# Mutating an antibody against a glyoxalase

The surface this antibody Fv came to cover, on a glyoxalase from Actinomycetes, was made of beta strands and neighboring loops. Every structure and outcome here was computed by prediction, and none was measured in a lab.

Target sequence, possibly one domain of the enzyme: MFKTVLTVVEDLAAAKAAWSAILGDPSTDSPYYVGWTDGDHEVGLTPVQDPADKGSVAYWHTSDIDAAMSGVVDAGGSRVKEPQDVGGGRLVAVVADPEGNRIGLIQDPA

Starting antibody: VH: EVQLQQSGAELVRPGASVKLSCTASGFTFTSHDTHWVKQRPEQGLEWIGRIDPSDGSTRYAPKFQDKATITADTSSNTAYLQLSSLTSEDTAVYYCTRAFGISLGILDYWGQGTTLTVSS VL: DIQMTQTTSSLSASLGDRVTISCRASQDIKKLLNWYQQKPDGTVKLLIYYTSELQSGVPSRFSGSGSGTDYSLTISNLEQEDIATYFCQQGKGADLTFGGGTKVEIK

Predicted starting complex, target first:
Amino acid sequence: MFKTVLTVVEDLAAAKAAWSAILGDPSTDSPYYVGWTDGDHEVGLTPVQDPADKGSVAYWHTSDIDAAMSGVVDAGGSRVKEPQDVGGGRLVAVVADPEGNRIGLIQDPA
Amino acid sequence: EVQLQQSGAELVRPGASVKLSCTASGFTFTSHDTHWVKQRPEQGLEWIGRIDPSDGSTRYAPKFQDKATITADTSSNTAYLQLSSLTSEDTAVYYCTRAFGISLGILDYWGQGTTLTVSS
Amino acid sequence: DIQMTQTTSSLSASLGDRVTISCRASQDIKKLLNWYQQKPDGTVKLLIYYTSELQSGVPSRFSGSGSGTDYSLTISNLEQEDIATYFCQQGKGADLTFGGGTKVEIK
């Protein structure tokens, strides 16, 4: 199930201004994360720490993040970012399809 | 504006059950987990558990696994906390609170609290 | 689960004082540490998340710091409205836990 689009940016203030022109005032506004709720989904901005992470990634829920990542690799894709705990036991990861298009994954704790 | 409006105070007898409610407005209810927190008089905050209203999945602190049941009604944007087999230890203020965006561990908006008194 | 300890249960300070509240986790929580203010009327608000990030609308006199197992909340210029109980909370584990709280009073 689609959850959020996260956009990793070099200039958070500039990106915030641009996205606010479309989405209005953010519901979360901090130096590390700017976010808007749009229906059942969230749009988020975060500053880049690793240049390879720059850009937009859509995130989908999975009940088994390791199995999902392995399935993408078996289909000819690759692992881009290993599962990371972002708080509350939530794991996030990134894979890529064979053309390099990134796919975000979220696993919530049982 | 984000609001979590909780049901009114309850006075109940030992052994009964009670169902407390928390109604969300000003945000998309199904996009944020709802958490419940207990505070006994003159004591700290205890996390009870949470629900993802989009699919009804729950998680409970071990202490509350056999005490609490958390449910949600997406048609009314309302989360519920049911407490069973009430004892004097269940006398407390109960808060509902919302999880922040991508993290399940940040509780950014809180309801006003519901006082539950269990008295014989 | 991850235990959170606030060893100071209450403190008294004068208006304008710098007040620091400590919080310790039983294991490394990777800066996934939040602070909450509970006013005497029972109202609870998030102050700081992810160790040092101010929630919208929180005055800049509040700040947070720490890493690993040791964290602190600082009020740089204590005001009357800051009379409250302050709770730390770890957000790393799937089961959330709070510190015991630190009550701040004016002398």
């Amino acid at each position: 199930m689609f959850k959020t689009v996260l956009t990793v940016v070099e200039d958070l203030a500039a990106a915030k201004a641009a996205w606010s022109a479309i989405l209005g005032d953010p519901s979360t506004d901090s130096p590390y994360y700017v976010g808007w709720t749009d229906g059942d989904h969230e749009v988020g901005l975060t500053p880049v720490q690793d240049p390879a992470d720059k850009g937009s990634v859509a995130y989908w829920h999975t009940s088994d993040i390791d199995a999902a990542m392995s399935g993408v690799v078996d289909a000819g894709g690759s692992r881009v970012k290993e599962p990371q705990d972002v708080g509350g036991g939530r794991l996030v990861a990134v894979v890529a399809d064979p053309e390099g298009n990134r796919i975000g994954l979220i696993q919530d704790p049982a | 504006e984000v609001q979590l409006q909780q049901s009114g105070a309850e006075l109940v007898r030992p052994g009964a059950s009670v169902k407390l409610s928390c109604t969300a407005s000003g945000f998309t209810f199904t996009s944020h987990d709802t958490h419940w927190v207990k505070q006994r008089p003159e004591q700290g905050l205890e996390w009870i558990g949470r629900i993802d209203p989009s699919d009804g999945s729950t998680r409970y602190a071990p202490k509350f696994q056999d005490k609490a049941t958390i449910t949600a009604d997406t048609s009314s944007n309302t989360a519920y906390l049911q407490l069973s087999s009430l004892t004097s230890e269940d006398t407390a203020v109960y808060y509902c609170t919302r999880a922040f965006g991508i993290s399940l561990g940040i509780l950014d908006y809180w309801g006003q609290g519901t006082t539950l008194t269990v008295s014989s | 689960d991850i235990q959170m300890t606030q060893t100071t249960s209450s403190l008294s300070a004068s208006l304008g004082d710098r007040v620091t509240i400590s919080c310790r986790a039983s294991q490394d929580i990777k800066k996934l540490l939040n602070w909450y203010q509970q006013k005497p009327d029972g109202t609870v608000k998030l102050l700081i998340y992810y160790t040092s990030e101010l929630q919208s609308g929180v005055p800049s006199r509040f700040s947070g710091s720490g890493s690993g197992t040791d964290y602190s909340l600082t009020i740089s210029n204590l005001e009357q409205e800051d009379i409250a109980t302050y709770f730390c909370q770890q957000g790393k584990g799937a089961d959330l836990t709070f510190g015991g709280g630190t009550k701040v009073e004016i002398k």

Heavy and light chain residues carry the prefixes H: and L:, and target residues have none. Numbering runs sequentially along each chain. Each mutant was made from the best design so far, the incumbent, and compared with it. The first incumbent was the starting antibody, which had no reliable binding pose.

1. H:G105→L was expected to reduce affinity. Leucine added bulk and restricted the backbone at a glycine in CDR-H3, but neither version settled convincingly on the target, so no contact could explain the result.

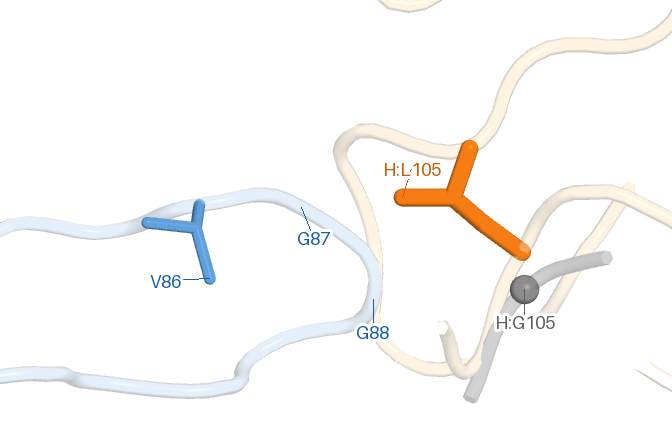
H:G105→L near V86, G87 and G88, with the old side chain in gray, the new one in orange and target residues in blue. The close-ups each come from a single predicted structure, whose polar contacts are dashed; the description keeps to bonds found in a majority of the models.

2. H:F100→I + H:L104→V was expected to give a weaker binder. Both CDR-H3 side chains became smaller and beta-branched while staying hydrophobic. The pose remained uncertain, and the starting antibody stayed in place.

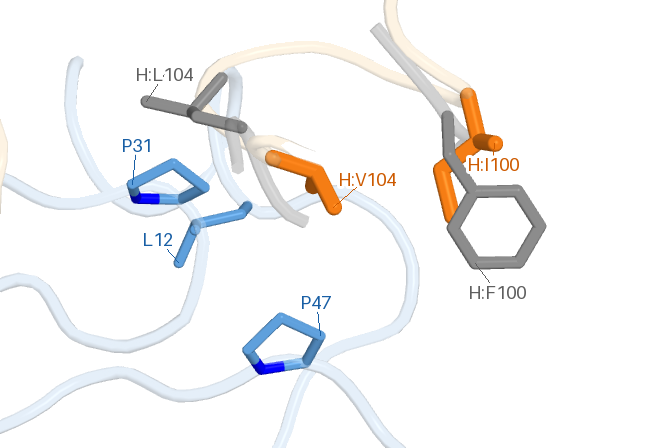
H:F100→I + H:L104→V with L12, P31 and P47, the old binder overlaid on the new pose.

3. H:F100→V + H:G105→L was also expected to reduce affinity. Moving bulk from one part of CDR-H3 to another produced no dependable pose to interpret.

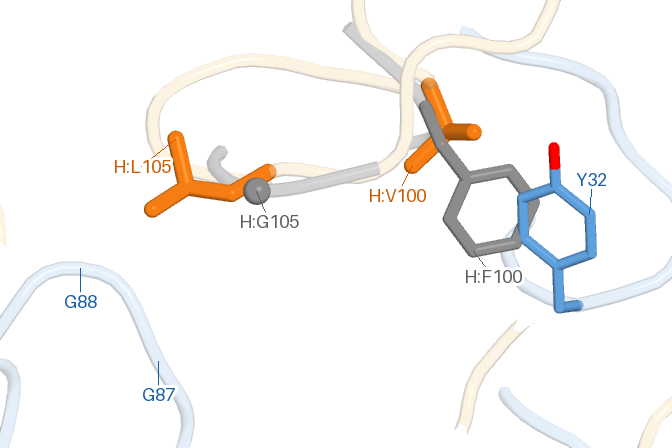
H:F100→V + H:G105→L with Y32, G87 and G88, the old binder overlaid on the new pose.

4. H:D33→W + H:I102→F was expected to enhance affinity and became the incumbent. A defined interface appeared. In CDR-H3, H:F102 packed against T4, Y33, V86 and V92, while its backbone hydrogen-bonded to R90. In CDR-H1, H:W33 rested on P109. A broad ring plausibly suited the largely nonpolar patch around H:F102, although the two mutations were not tested separately.

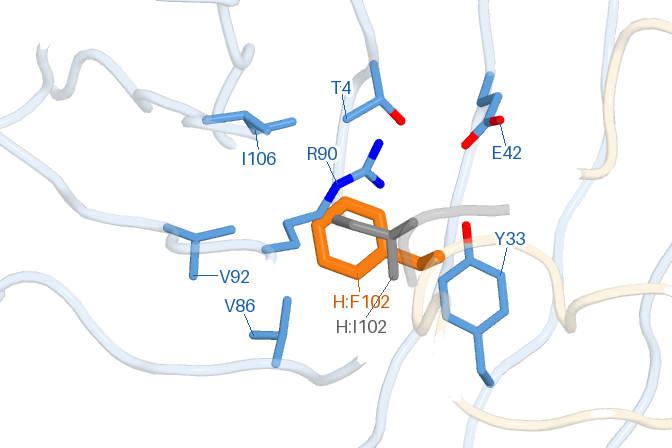
H:I102→F among T4, Y33, E42, V86, R90, V92 and I106.

5. With H:S31→E + H:S103→R, the antibody was expected to be a weaker binder. H:S31 had lain against T37, and H:S103 had hydrogen-bonded to the backbone of V86. Once both were long and charged, the pose became unreliable again. Such side chains may have been hard to accommodate so close to the target.

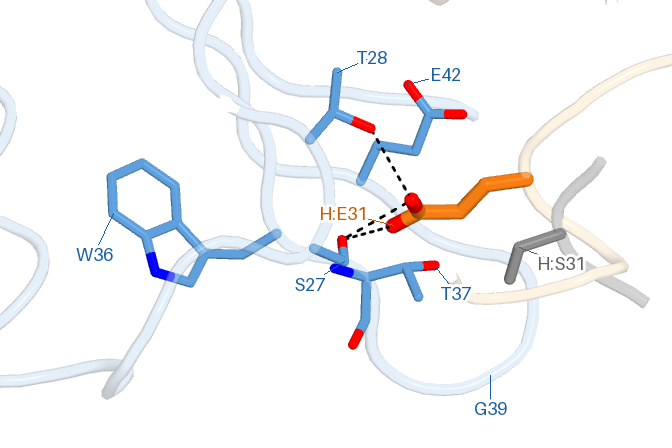
H:S31→E with S27, T28, W36, T37, G39 and E42.

6. H:S103→F + L:Y49→V was expected to be a much stronger binder and took over as the incumbent. H:F103 traded the serine's hydrogen bond for packing against Y32, Y33, T46 and V86. In the light chain framework, L:V49 kept the tyrosine's contact with Y32 but gave up its packing and hydrogen bond with S30. Meanwhile H:F102 reached L6 and made a backbone hydrogen bond to E42, and H:H32 bonded to S27. Neighboring phenylalanines seemed to cover the nonpolar surface well, though the valine may have contributed too.

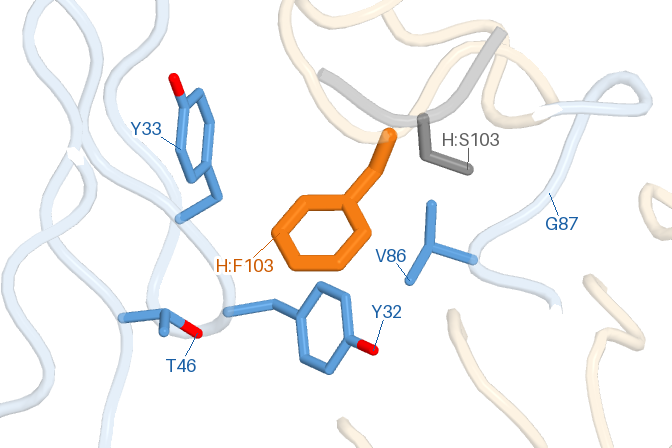
H:S103→F with Y32, Y33, T46, V86 and G87.

7. H:F103→L + L:G93→Q was expected to reduce affinity sharply. Leucine still met Y32 and Y33 but no longer reached T46 or V86, and H:F102 lost L6 and V86. Position L:93 in CDR-L3 only grazed G88 and G89 with either residue. The thinner packing suggested that H:103 needed a ring's reach, though a cost from the glutamine could not be excluded.

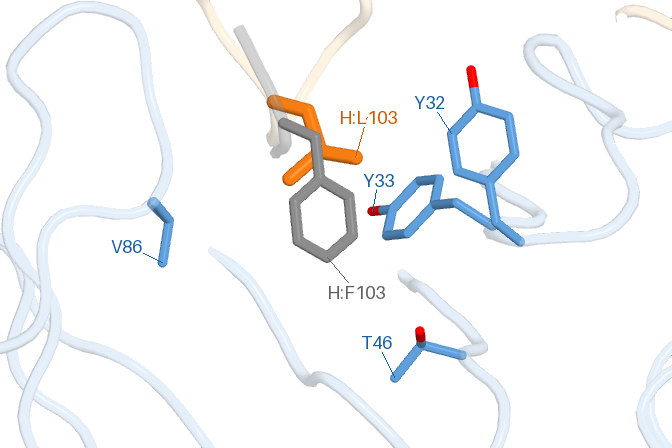
H:F103→L with Y32, Y33, T46 and V86.

8. A weaker binder was expected from H:T28→L + L:E53→R. The CDR-H1 leucine merely skimmed T37 and G39, and the CDR-L2 arginine lay against Y32 as glutamate had. Reversing that charge brought no new partner, while the salt bridge between L:K30 and D85 disappeared. The contacts did not show which mutation was responsible.

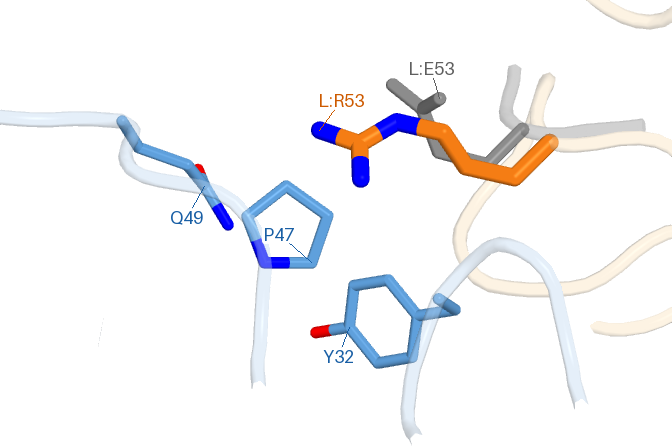
L:E53→R with Y32, P47 and Q49.

9. H:W33→Y + L:V49→Y was expected to be a much weaker binder. H:W33 had no persistent contact in the incumbent, and its replacement only brushed D108. The restored L:Y49 regained its hydrogen bond to S30 but did not pack on Y32. H:I106 also lost Y32, and H:F100 and L:Q55 lost S30. The larger residue at L:49 may have disturbed the fit around these residues, but the change at H:33 clouded that reading.

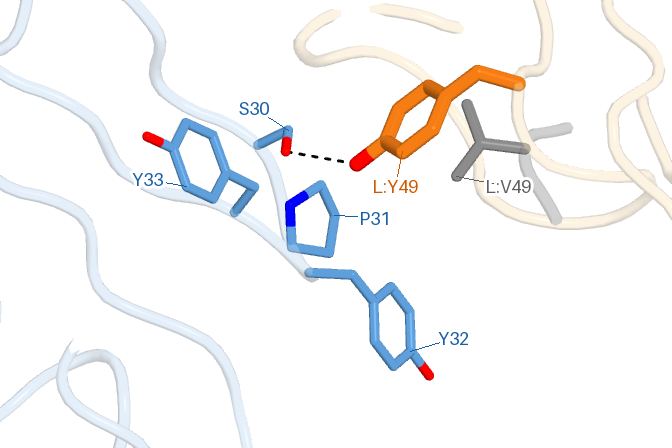
L:V49→Y with S30, P31, Y32 and Y33.

10. H:G101→Y + L:Y50→F was expected to cut affinity substantially. Where the CDR-H3 glycine had hardly met the target, tyrosine packed on K3, D40, H41 and E42 and made hydrogen bonds there. However, H:F102 lost its bond to E42, H:H32 its bond to S27, and H:F100 its contact with S30. L:F50 in CDR-L2 kept the packing on Y32. The added contacts may have come at the price of shifting a well-seated loop.

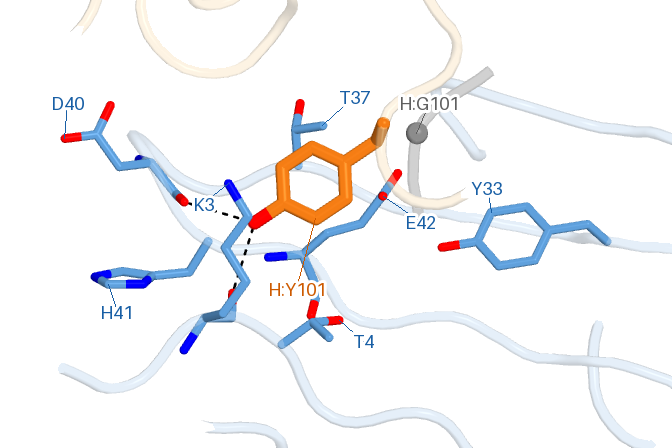
H:G101→Y with K3, T4, Y33, T37, D40, H41 and E42.

11. H:S31→G + H:F100→N was expected to enhance affinity, making it the new incumbent. Glycine gave up the serine's hydrogen bond and packing with T37. Asparagine kept the phenylalanine's contact with Y33 but left T28 and S30. Around them, H:T28 settled against T37, H:R98 hydrogen-bonded to T28, and L:S56 bonded to the backbone of D29, although L:K30 and L:L32 lost their contacts around D85. Smaller side chains perhaps let neighbors approach this polar stretch of the target.

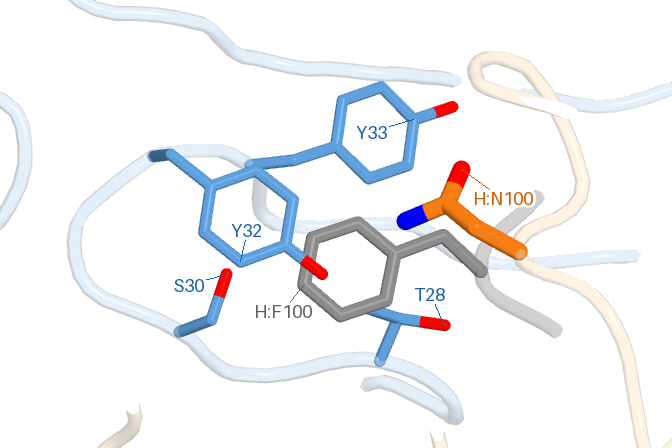
H:F100→N with T28, S30, Y32 and Y33.

12. For H:D108→L + L:S56→A, a large drop in affinity was expected. The CDR-H3 leucine packed on T28, which aspartate had only grazed. Alanine in CDR-L2, lacking a hydroxyl, lost the hydrogen bond to the D29 backbone, and H:I106 left Y32. Polar groups seemed more useful here than extra nonpolar contact.

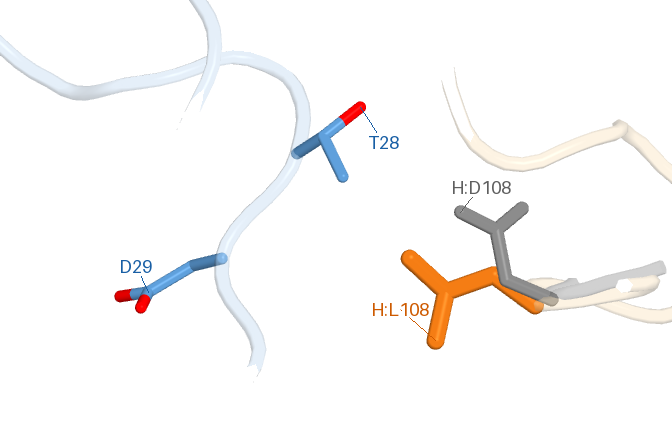
H:D108→L with T28 and D29.

13. H:R98→K + H:L104→I was expected to be a far weaker binder. Arginine had hydrogen-bonded to T28 and the backbone of S27, whereas lysine barely reached T28. Isoleucine kept leucine's packing on R90 and added G88. Despite new contacts elsewhere, the likeliest cause was the loss of arginine's guanidinium group, which can bridge neighboring acceptors more readily than lysine's amine.

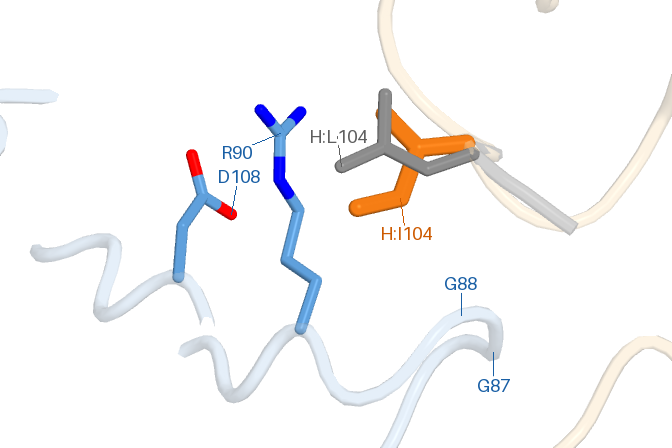
H:L104→I with G87, G88, R90 and D108.

14. H:G101→I + L:G93→L was expected to reduce affinity greatly. Isoleucine added packing on Y33, T37 and E42 and a backbone hydrogen bond to R90, while L:93 still only skimmed G88 and G89. These contacts did not explain the decline. Either loop may have relied on glycine's flexibility.

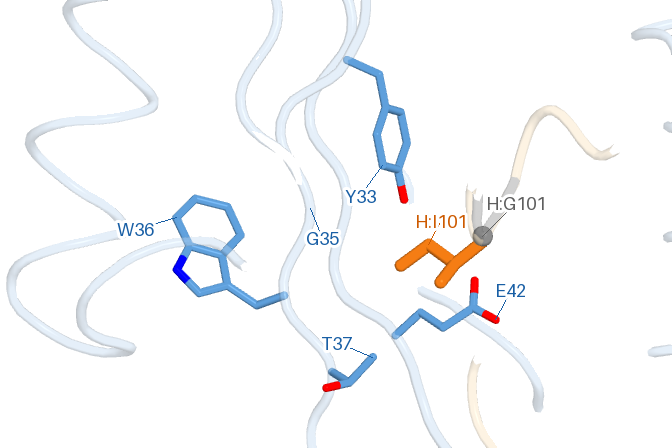
H:G101→I with Y33, G35, W36, T37 and E42.

15. L:L54→F was expected to be a stronger binder and became the incumbent. The CDR-L2 leucine had grazed P31, and phenylalanine only brushed P31 and Y32. Elsewhere, L:L32 regained D85 and V86 and H:H32 packed on S27, while H:F103 lost Y32. With so little direct contact, the benefit was probably indirect, perhaps a small adjustment in how the antibody sat.

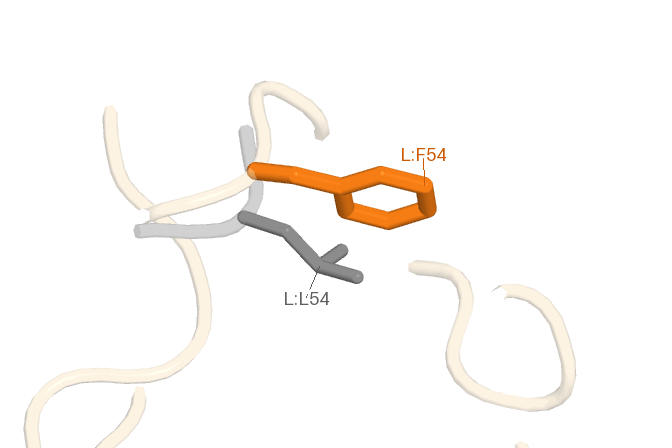
L:L54→F, with no target residue near enough to be drawn.

That last mutant was the best overall. It carried H:S31→G, H:D33→W, H:F100→N, H:I102→F, H:S103→F, L:Y49→V and L:L54→F, had a confidently predicted interface, and was expected to be a much stronger binder than the starting antibody.

Final antibody: VH: EVQLQQSGAELVRPGASVKLSCTASGFTFTGHWTHWVKQRPEQGLEWIGRIDPSDGSTRYAPKFQDKATITADTSSNTAYLQLSSLTSEDTAVYYCTRANGFFLGILDYWGQGTTLTVSS VL: DIQMTQTTSSLSASLGDRVTISCRASQDIKKLLNWYQQKPDGTVKLLIVYTSEFQSGVPSRFSGSGSGTDYSLTISNLEQEDIATYFCQQGKGADLTFGGGTKVEIK

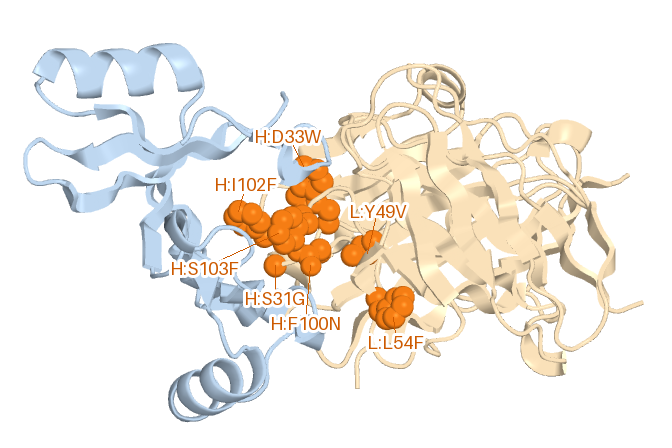
The final complex, with the target in pale blue, the binder in pale orange and side chains that differ from the start as orange spheres.

Although most mutations were tested in pairs, the predictions favored a consistent arrangement. At its center, phenylalanines at H:102 and H:103 together covered T4, L6, Y33 and V86, with H:L104 against R90. The polar stretch from S27 to D29 called for hydrogen bond donors, supplied by H:H32, H:R98 and L:S56. Y32 was met by a compact valine at L:49 and a hydrogen bond from L:Q55. Around D85 to G89, L:L32 provided packing, L:K92 formed a salt bridge with D85, and the backbones of L:G91 and L:K92 bonded to the target's glycine loop.

The predictions also favored a small residue at H:31, a modest polar one at H:100, phenylalanine at L:54, and keeping the glycines at H:101 and L:93. They argued against putting long charged side chains at H:31 and H:103 together, shrinking the ring at H:103, removing donors from the polar stretch, or adding bulk merely to make more contacts.